Designing a minibinder against FtsE

The target is FtsE from Bacteroidota, the ATP-binding protein of a cell division transporter, and the sequence used here may cover just one domain.

Target sequence: MSNAILELKNASIFQGESLVLSDVNVEINKGGEFVYLIGKTGTGKSSFMKTLYGDLPLTKGEGHIVDFNLKTLKEKEIPFLRRKLGVVFQDFKLLPDRTINDNLIFVLKATGWKVKAEMNTRVEEVLNKVDMKTKGFKYPHELSGGEQQRVAIARALLNNPELILADELPVI

Starting binder, 73 residues: DEKKEFFKEFLETIEKAAKDLDKGPVILISFKNFLLNPKSKDKKDFDIPLFKSKPNEKIEEVLEKLIEFIEKL

The predicted pose of the binder on its target:
């Protein structure tokens, strides 16, 4: 039994055949708190986050995130892994061809939700949590940068995640 | 300074929104220009420097402590 929500042991991360990160050790335990990954830039930050999100396989070392084994992670397990995760990107990556509501519905469908009424209710709930209740009908270009940030946070909250990954935030 | 205000607003928004969840999620924050040892030539084991804060701490105090932590790296 482990209290860790994220644990990497001697993990090496590859992008193709290129070694990007070598012998990474991380331990983050359960419990509501903010954990800050600190360091100057390299080329591996994106690959590190992609490994945690199931976009890159972990082939060397050991790793577990939200009770999933990253080294043995099967493709059919990825939607369930991502349901326990939320992700906030610096550029927010909202889909520009649809409304905010439809952006959030897209995520719910991708993470296994089936009932439209339940999805609509959840979208309204998370938008309300970030003070965007009345703006679900808008397109991303109709929002300020701060409003887009709030939508990205709401998107991360959709599945009541155990761990939120905020990737590539500006250095302070 | 604009980056500090952007980051402060991010923390305030997510902390407020996450308060409606039970224990709240762990929030893992990765900064632009974060270095995790991109290649190993003479590499020994590398730990990632971690700083932690709790919900409901004053954001300005958290930022001051974070800056101090970074300056010691």
């Amino acid at each position: 039994m482990s209290n860790a929500i994220l644990e990497l042991k001697n993990a090496s991360i590859f992008q193709g055949e290129s070694l990007v990160l070598s012998d990474v050790n991380v331990e983050i335990n359960k419990g509501g708190e903010f954990v800050y990954l600190i360091g100057k830039t390299g080329t591996g930050k994106s690959s590190f986050m992609k490994t945690l999100y199931g976009d890159l396989p972990l082939t060397k070392g050991e790793g577990h995130i939200v009770d999933f084994n990253l080294k043995t992670l099967k493709e059919k397990e990825i939607p369930f892994l991502r349901r326990k995760l939320g992700v906030v990107f610096q550029d927010f990556k909202l889909l520009p061809d649809r409304t905010i509501n439809d952006n959030l519905i897209f995520v719910l469908k991708a993470t296994g939700w089936k009932v439209k009424a339940e999805m609509n209710t959840r979208v309204e709930e998370v938008l309300n949590k970030v003070d965007m209740k009345t703006k679900g009908f808008k397109y991303p270009h109709e929002l300020s940068g701060g409003e887009q940030q709030r939508v990205a946070i709401a998107r991360a909250l959709l599945n009541n995640p155990e761990l939120i990954l905020a990737d590539e935030l500006p250095v302070i | 300074d604009e980056k500090k205000e952007f980051f402060k607003e991010f923390l305030e928004t997510i902390e407020k929104a996450a308060k409606d969840l039970d224990k709240g999620p762990v929030i893992l924050i990765s900064f632009k220009n974060f270095l995790l040892n991109p290649k190993s030539k003479d590499k020994k084991d590398f730990d990632i420097p971690l700083f932690k804060s709790k919900p409901n701490e004053k954001i300005e105090e958290v930022l001051e402590k974070l800056i101090e932590f970074i300056e010691k790296l």

The site spans target strands around F34–I38 and L163–D167, helix residues such as V130, Q149 and I153, and neighboring loops. The binder pairs two strands with the target's strands and brings a helix to each side. All structures and binding effects described here are computed predictions, and none has been measured.

Each variant is built on the best design so far, called the template, and compared with it. Mutations always refer to the binder.

1. What happens when A18→I, V26→N and P49→Y are made together? A18, in the first helix, has no steady target contact. V26, in the first strand, rests against target I5 and L163, while P49, in the second, forms a backbone hydrogen bond with target I38. Result: The calculation favors this variant, which becomes the template. I18 reaches target F34, and Y49 keeps the backbone bond. N26 gives up target L163 but hydrogen-bonds to the backbone of target N29, G31 and G32. Added nonpolar contact or the new hydrogen bonds could help, but the comparison cannot separate the three mutations.

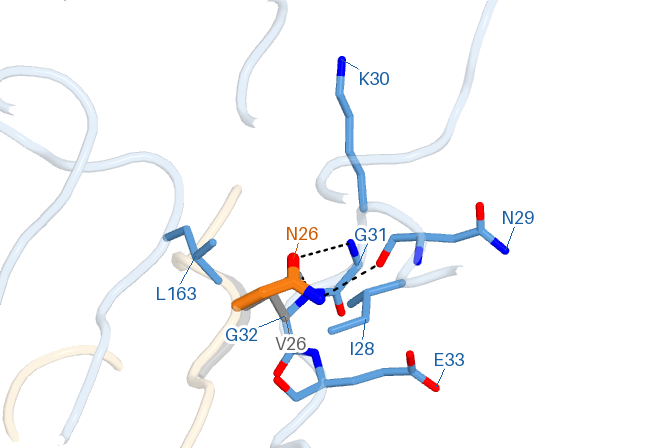
V26→N near target N29, G31, G32 and L163, with the old side chain gray, the new one orange and target residues blue. Each close-up shows one of several predicted models, with close polar atoms joined by dashes; the description keeps to bonds found in a majority of the models.

2. What does F31→L do at the end of the first strand, where the phenylalanine lies against target Y36? Result: The mutation is favored by the calculation and joins the template. L31 still touches target Y36, and its backbone now hydrogen-bonds to target L37 and K45. A smaller, still hydrophobic side chain may let the strand settle closer to its partner.

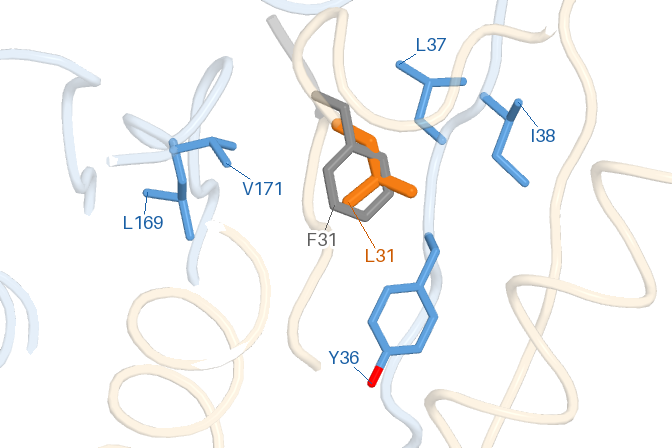
F31→L among target Y36, L37, I38 and V171.

3. How does I70→E fare in the second helix, where the isoleucine contacts target I38? Result: It is disfavored by the calculation, so the template stands. E70 finds no steady partner on the target. The likely cost is trading a hydrophobic contact for a charge that is poorly suited to lying beside an isoleucine.

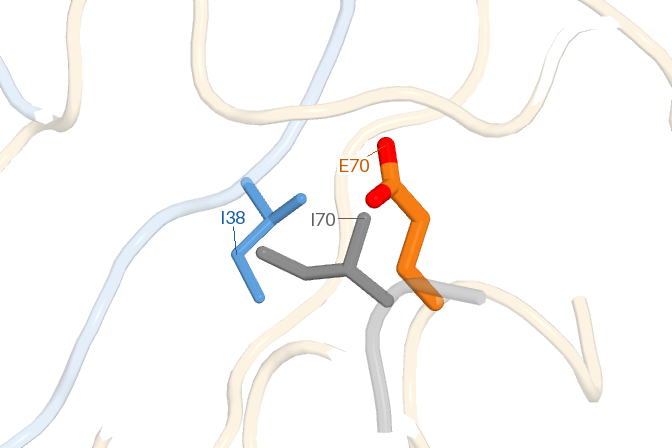
I70→E beside target I38.

4. What follows from K3→R with P25→E? K3, early in the first helix, touches target I172. P25, in the loop just before the first strand, sits against target E162 and I164. Result: The calculation strongly disfavors the pair, and it is dropped. R3 contacts target V171 and I172, but E25 only grazes its surroundings, and binder N26 loses its bonds to target G31 and E162. Replacing a rigid ring with an acid near target E33 and E162 may unsettle the start of the strand, though R3 cannot be excluded as a cause.

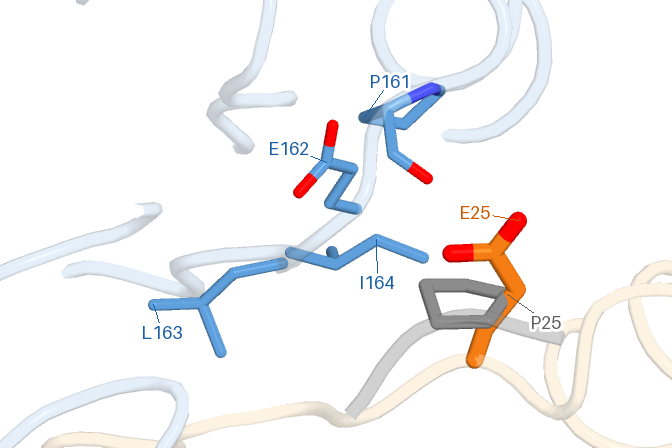
P25→E near target P161, E162 and I164.

5. What about P25→K alone, putting a positive charge where the proline meets target E162 and I164? Result: This variant is disfavored by the calculation and set aside. K25 hydrogen-bonds to target N160 and the backbone of P161, but both proline contacts go, as does the backbone bond from binder N26 to target E162. With either charge doing poorly, the ring's shape and stiffness look more important than electrostatics.

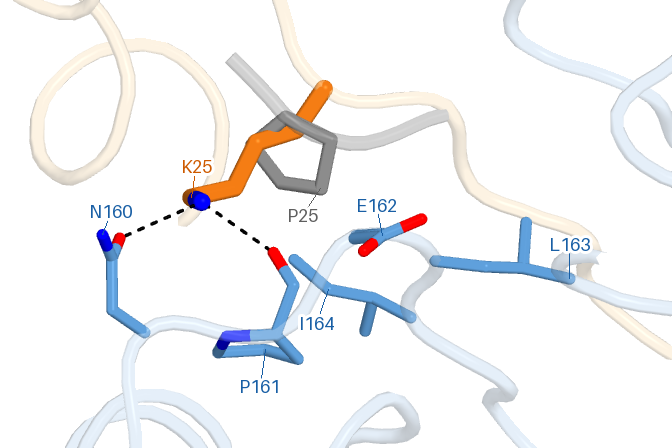
P25→K near target N160, P161, E162 and I164.

6. What is the effect of K3→G with L36→F? K3 touches target I172, and L36, in the long loop between the binder's strands, touches target K40. Result: The calculation sees little difference, and the template is retained. G3 only brushes target P170 and V171, while F36 has no steady contact. Both original contacts appear dispensable, perhaps because they lie at the edge of the interface.

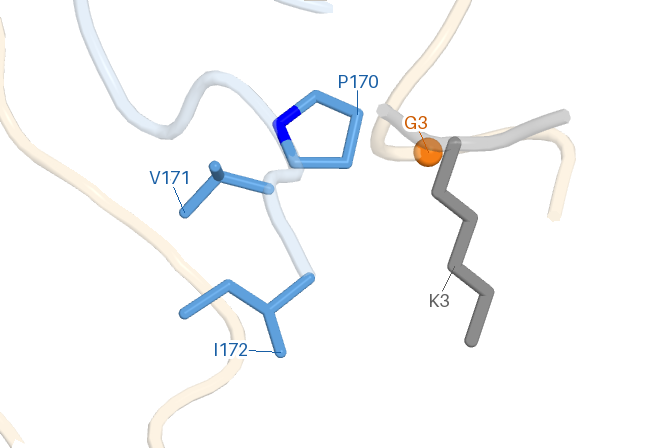
K3→G next to target P170, V171 and I172.

7. What does K41→W do at a long-loop position with no steady target contact? Result: The prediction is essentially unchanged, so the mutation is not kept. W41 lies against target I38, G39 and K40 and makes a backbone hydrogen bond to K40. These additions bring no net gain, possibly because holding a flexible loop in place has its own cost.

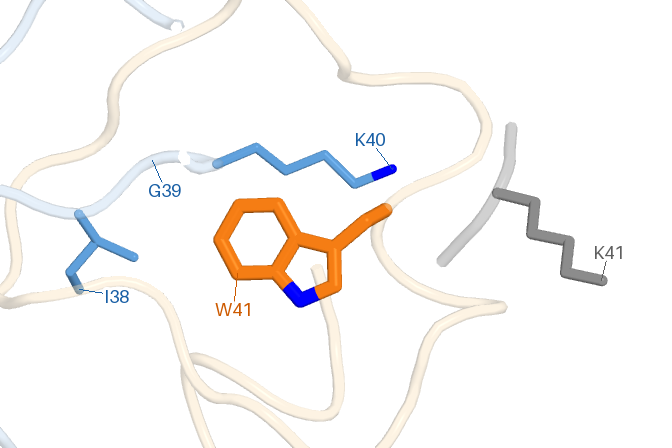
K41→W near target I38, G39 and K40, with the old binder laid onto the new pose.

8. How do E15→Q and G24→I fare together? E15, in the first helix, just grazes target F34, and G24, in the following loop, is only faintly in contact with target G32. Result: Favored by the calculation, this variant becomes the template. Q15 now rests on target F34 and I24 on target G32, while binder D45 gains a salt bridge to target K40. A neutral amide may suit the aromatic ring better than an acid, and isoleucine supplies surface that glycine lacks. Either mutation, or both, could be responsible.

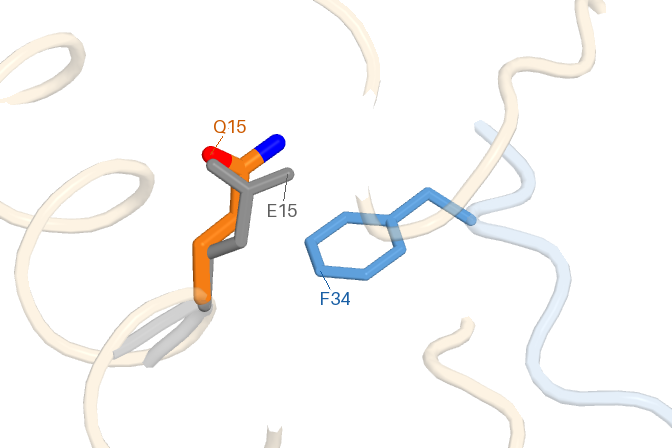
E15→Q beside target F34.

9. What comes of P25→T, a small, uncharged replacement for the proline against target E162 and I164? Result: The calculation disfavors it, and proline stays. T25 keeps the contact with target I164 and hydrogen-bonds to the backbone of P161, but it no longer lies against E162. As with lysine, a new hydrogen bond does not seem to make up for the missing ring.

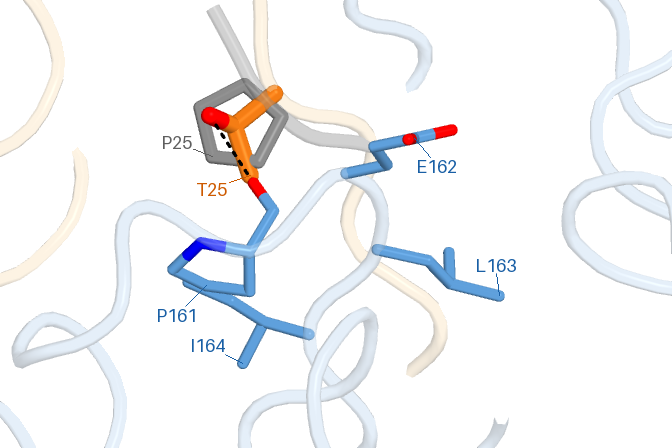
P25→T near target P161, E162 and I164.

10. What does the reversion N26→V show? The asparagine touches target I5, I28 and G32 and hydrogen-bonds to the backbone of N29, G31 and G32. Result: The two versions come out about even, and N26 remains. V26 loses those bonds, regains target L163 and preserves the backbone pairing with target E162 and I164. Polar and nonpolar solutions both seem to fit, which hints that the first variant owed its gain more to I18 or Y49.

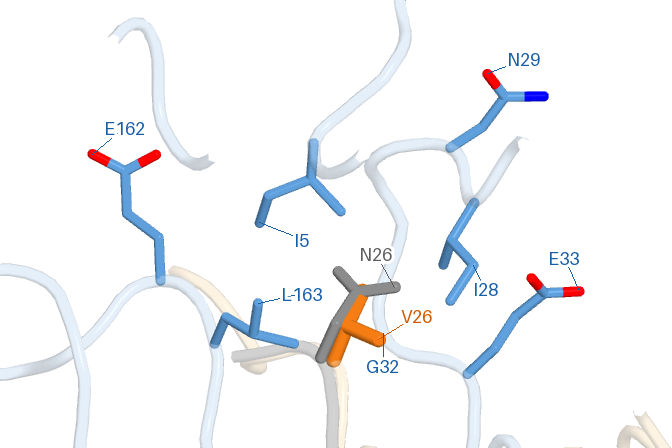
N26→V among target I5, I28, N29, G32 and L163.

11. What happens with I27→V, L31→Y and K32→N, in and just after the first strand? I27 contacts target F34 and I164. L31 touches target Y36 and V171 and pairs with L37, while K32 touches target Q90 and E168 and pairs with L169. Result: The calculation has no clear preference, leaving the template as it is. V27 keeps the same partners, Y31 makes only glancing contacts, and N32 retains just target E168. Binder E9 gains a salt bridge to target R150, which might offset some losses, but the contacts do not fully explain the even outcome.

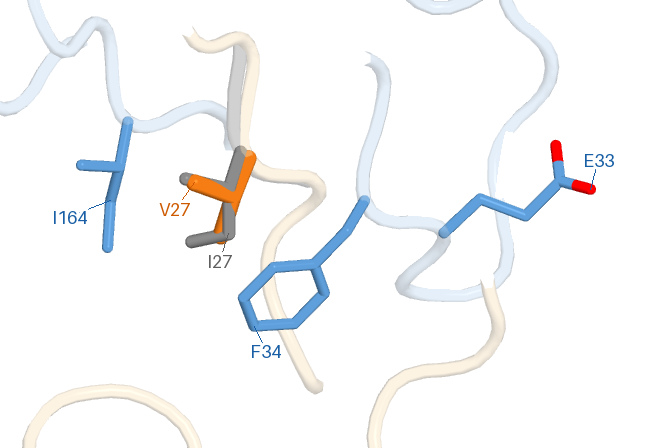
I27→V with target E33, F34 and I164.

12. How does the second helix respond to L66→A with I70→D? L66 lies against target Y36, and I70 against target I38. Result: The combination is disfavored by the calculation and discarded. Neither new residue holds a steady target contact. Together with I70→E, this suggests that the helix needs hydrophobic side chains facing the target strand, although the separate cost of L66→A is unknown.

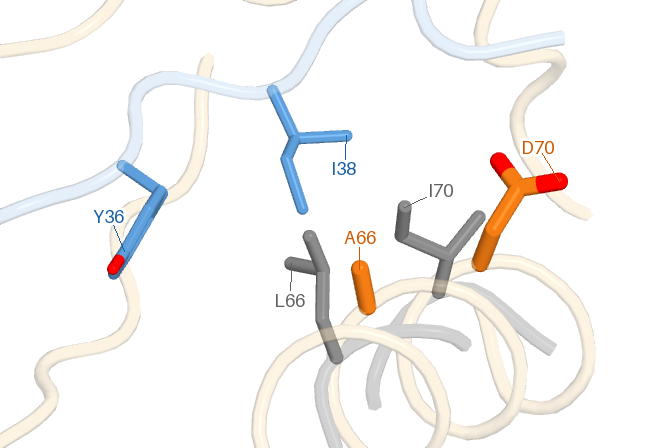
L66→A and I70→D facing target Y36 and I38.

13. What is the effect of F6→V, L28→W and K44→Y? F6, in the first helix, contacts target F92, G145 and Q149. L28, in the first strand, sits among target V35, M49 and L165, and K44, in the long loop, skims target K40. Result: The calculation disfavors this set, so none of it carries forward. V6 hardly reaches target Q149. W28 keeps its old partners and adds target L6, V26, I28, L37 and F48, while Y44 touches target L19. Crowding by the tryptophan, loss of the phenylalanine ring or the vanished salt bridge from binder D45 to target K40 could each contribute.

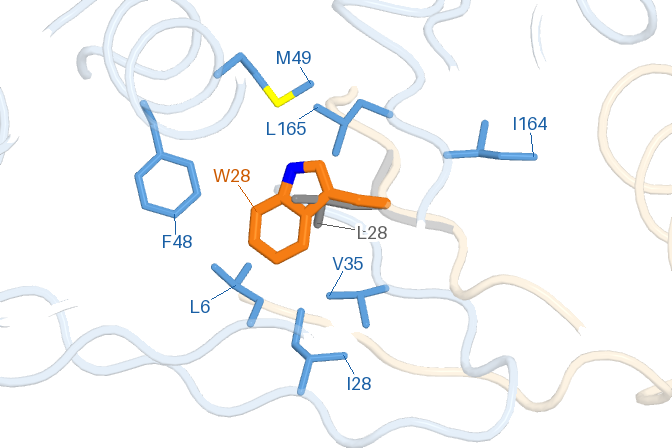
L28→W among target L6, I28, V35, F48, M49 and L165.

14. What comes of three hydrophobic swaps, L11→I, I27→V and F34→L? L11, in the first helix, and I27, in the first strand, both touch target F34, with I27 also meeting target I164. The binder's own F34, in the long loop, contacts target V171 and I172. Result: The variant is about level with the template and is not adopted. I11 and V27 keep their partners, while L34 shifts to target I38. These positions seem to accept some change in shape when the side chains stay nonpolar.

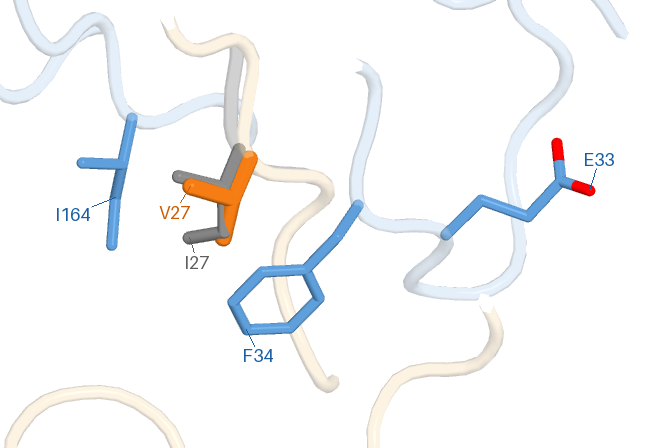
I27→V next to target E33, F34 and I164.

15. How does P25→I fare alongside F46→Y? P25 rests on target E162 and I164, and F46, late in the long loop, on target V20. Result: This pair is heavily disfavored by the calculation and is not kept. The binder cannot be placed with confidence, so there are no reliable new contacts to read. Losing the proline is the likelier cause, given the other replacements there, but Y46 is not tested alone.

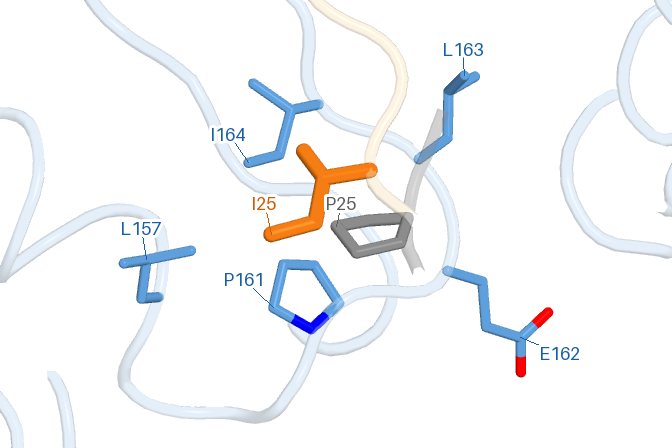
P25→I near target L157, P161, E162 and I164.

16. What does K52→R do in the second strand? The lysine forms a salt bridge with target E33, hydrogen-bonds to the backbone of target E27 and touches target V35. Result: The calculation is largely indifferent, and K52 stays. R52 reproduces all three interactions and also lies along target E33, suggesting that either long, positive side chain can serve.

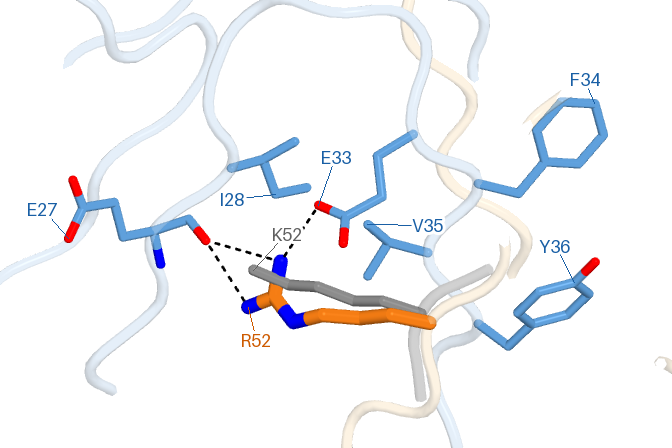
K52→R near target E27, E33 and V35.

The best design is the template from variant 8, carrying E15→Q, A18→I, G24→I, V26→N, F31→L and P49→Y. The calculation strongly favors it over the starting binder and models its interface with confidence.

Final sequence: DEKKEFFKEFLETIQKAIKDLDKIPNILISLKNFLLNPKSKDKKDFDIYLFKSKPNEKIEEVLEKLIEFIEKL

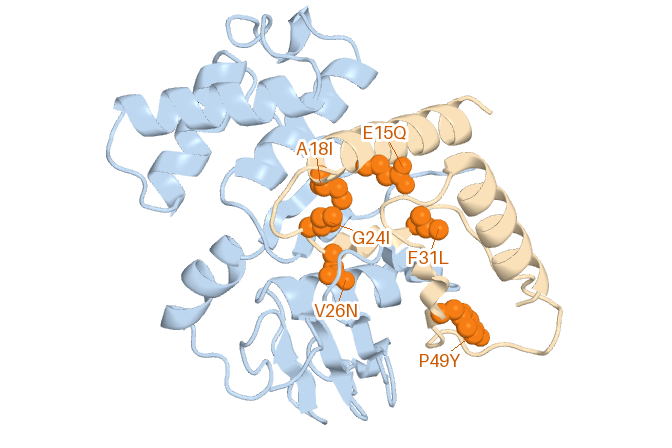
The whole final complex, with the target pale blue, the binder pale orange and side chains that differ from the start shown as orange spheres.

What does this target want from a binder? The predictions favor a design built on strand pairing, with binder residues 26–32 bonding to target E33–L37 on one side and E162–L169 on the other, and binder 49–53 pairing with target F34–I38. Hydrophobic side chains surround these strands. Binder F6, F7, F10 and I14 cover target F92, Y36, I153 and I164, binder L11, Q15 and I18 gather around target F34, and binder L66 and I70 cover target Y36 and I38. Several of these are never varied, so their importance is inferred from the modelled structure.

The clearest predicted preferences are proline at binder position 25, a nonpolar residue at 70 and leucine over phenylalanine at 31. I24 belongs to a favored pair. There is latitude for asparagine or valine at 26, isoleucine or valine at 27, and lysine or arginine at 52. The predictions argue against replacing P25 or putting an acid at 70, and more tentatively against shrinking F6 or L66 or enlarging L28. Extra contacts alone, such as those of tryptophan at 41, need not improve predicted binding.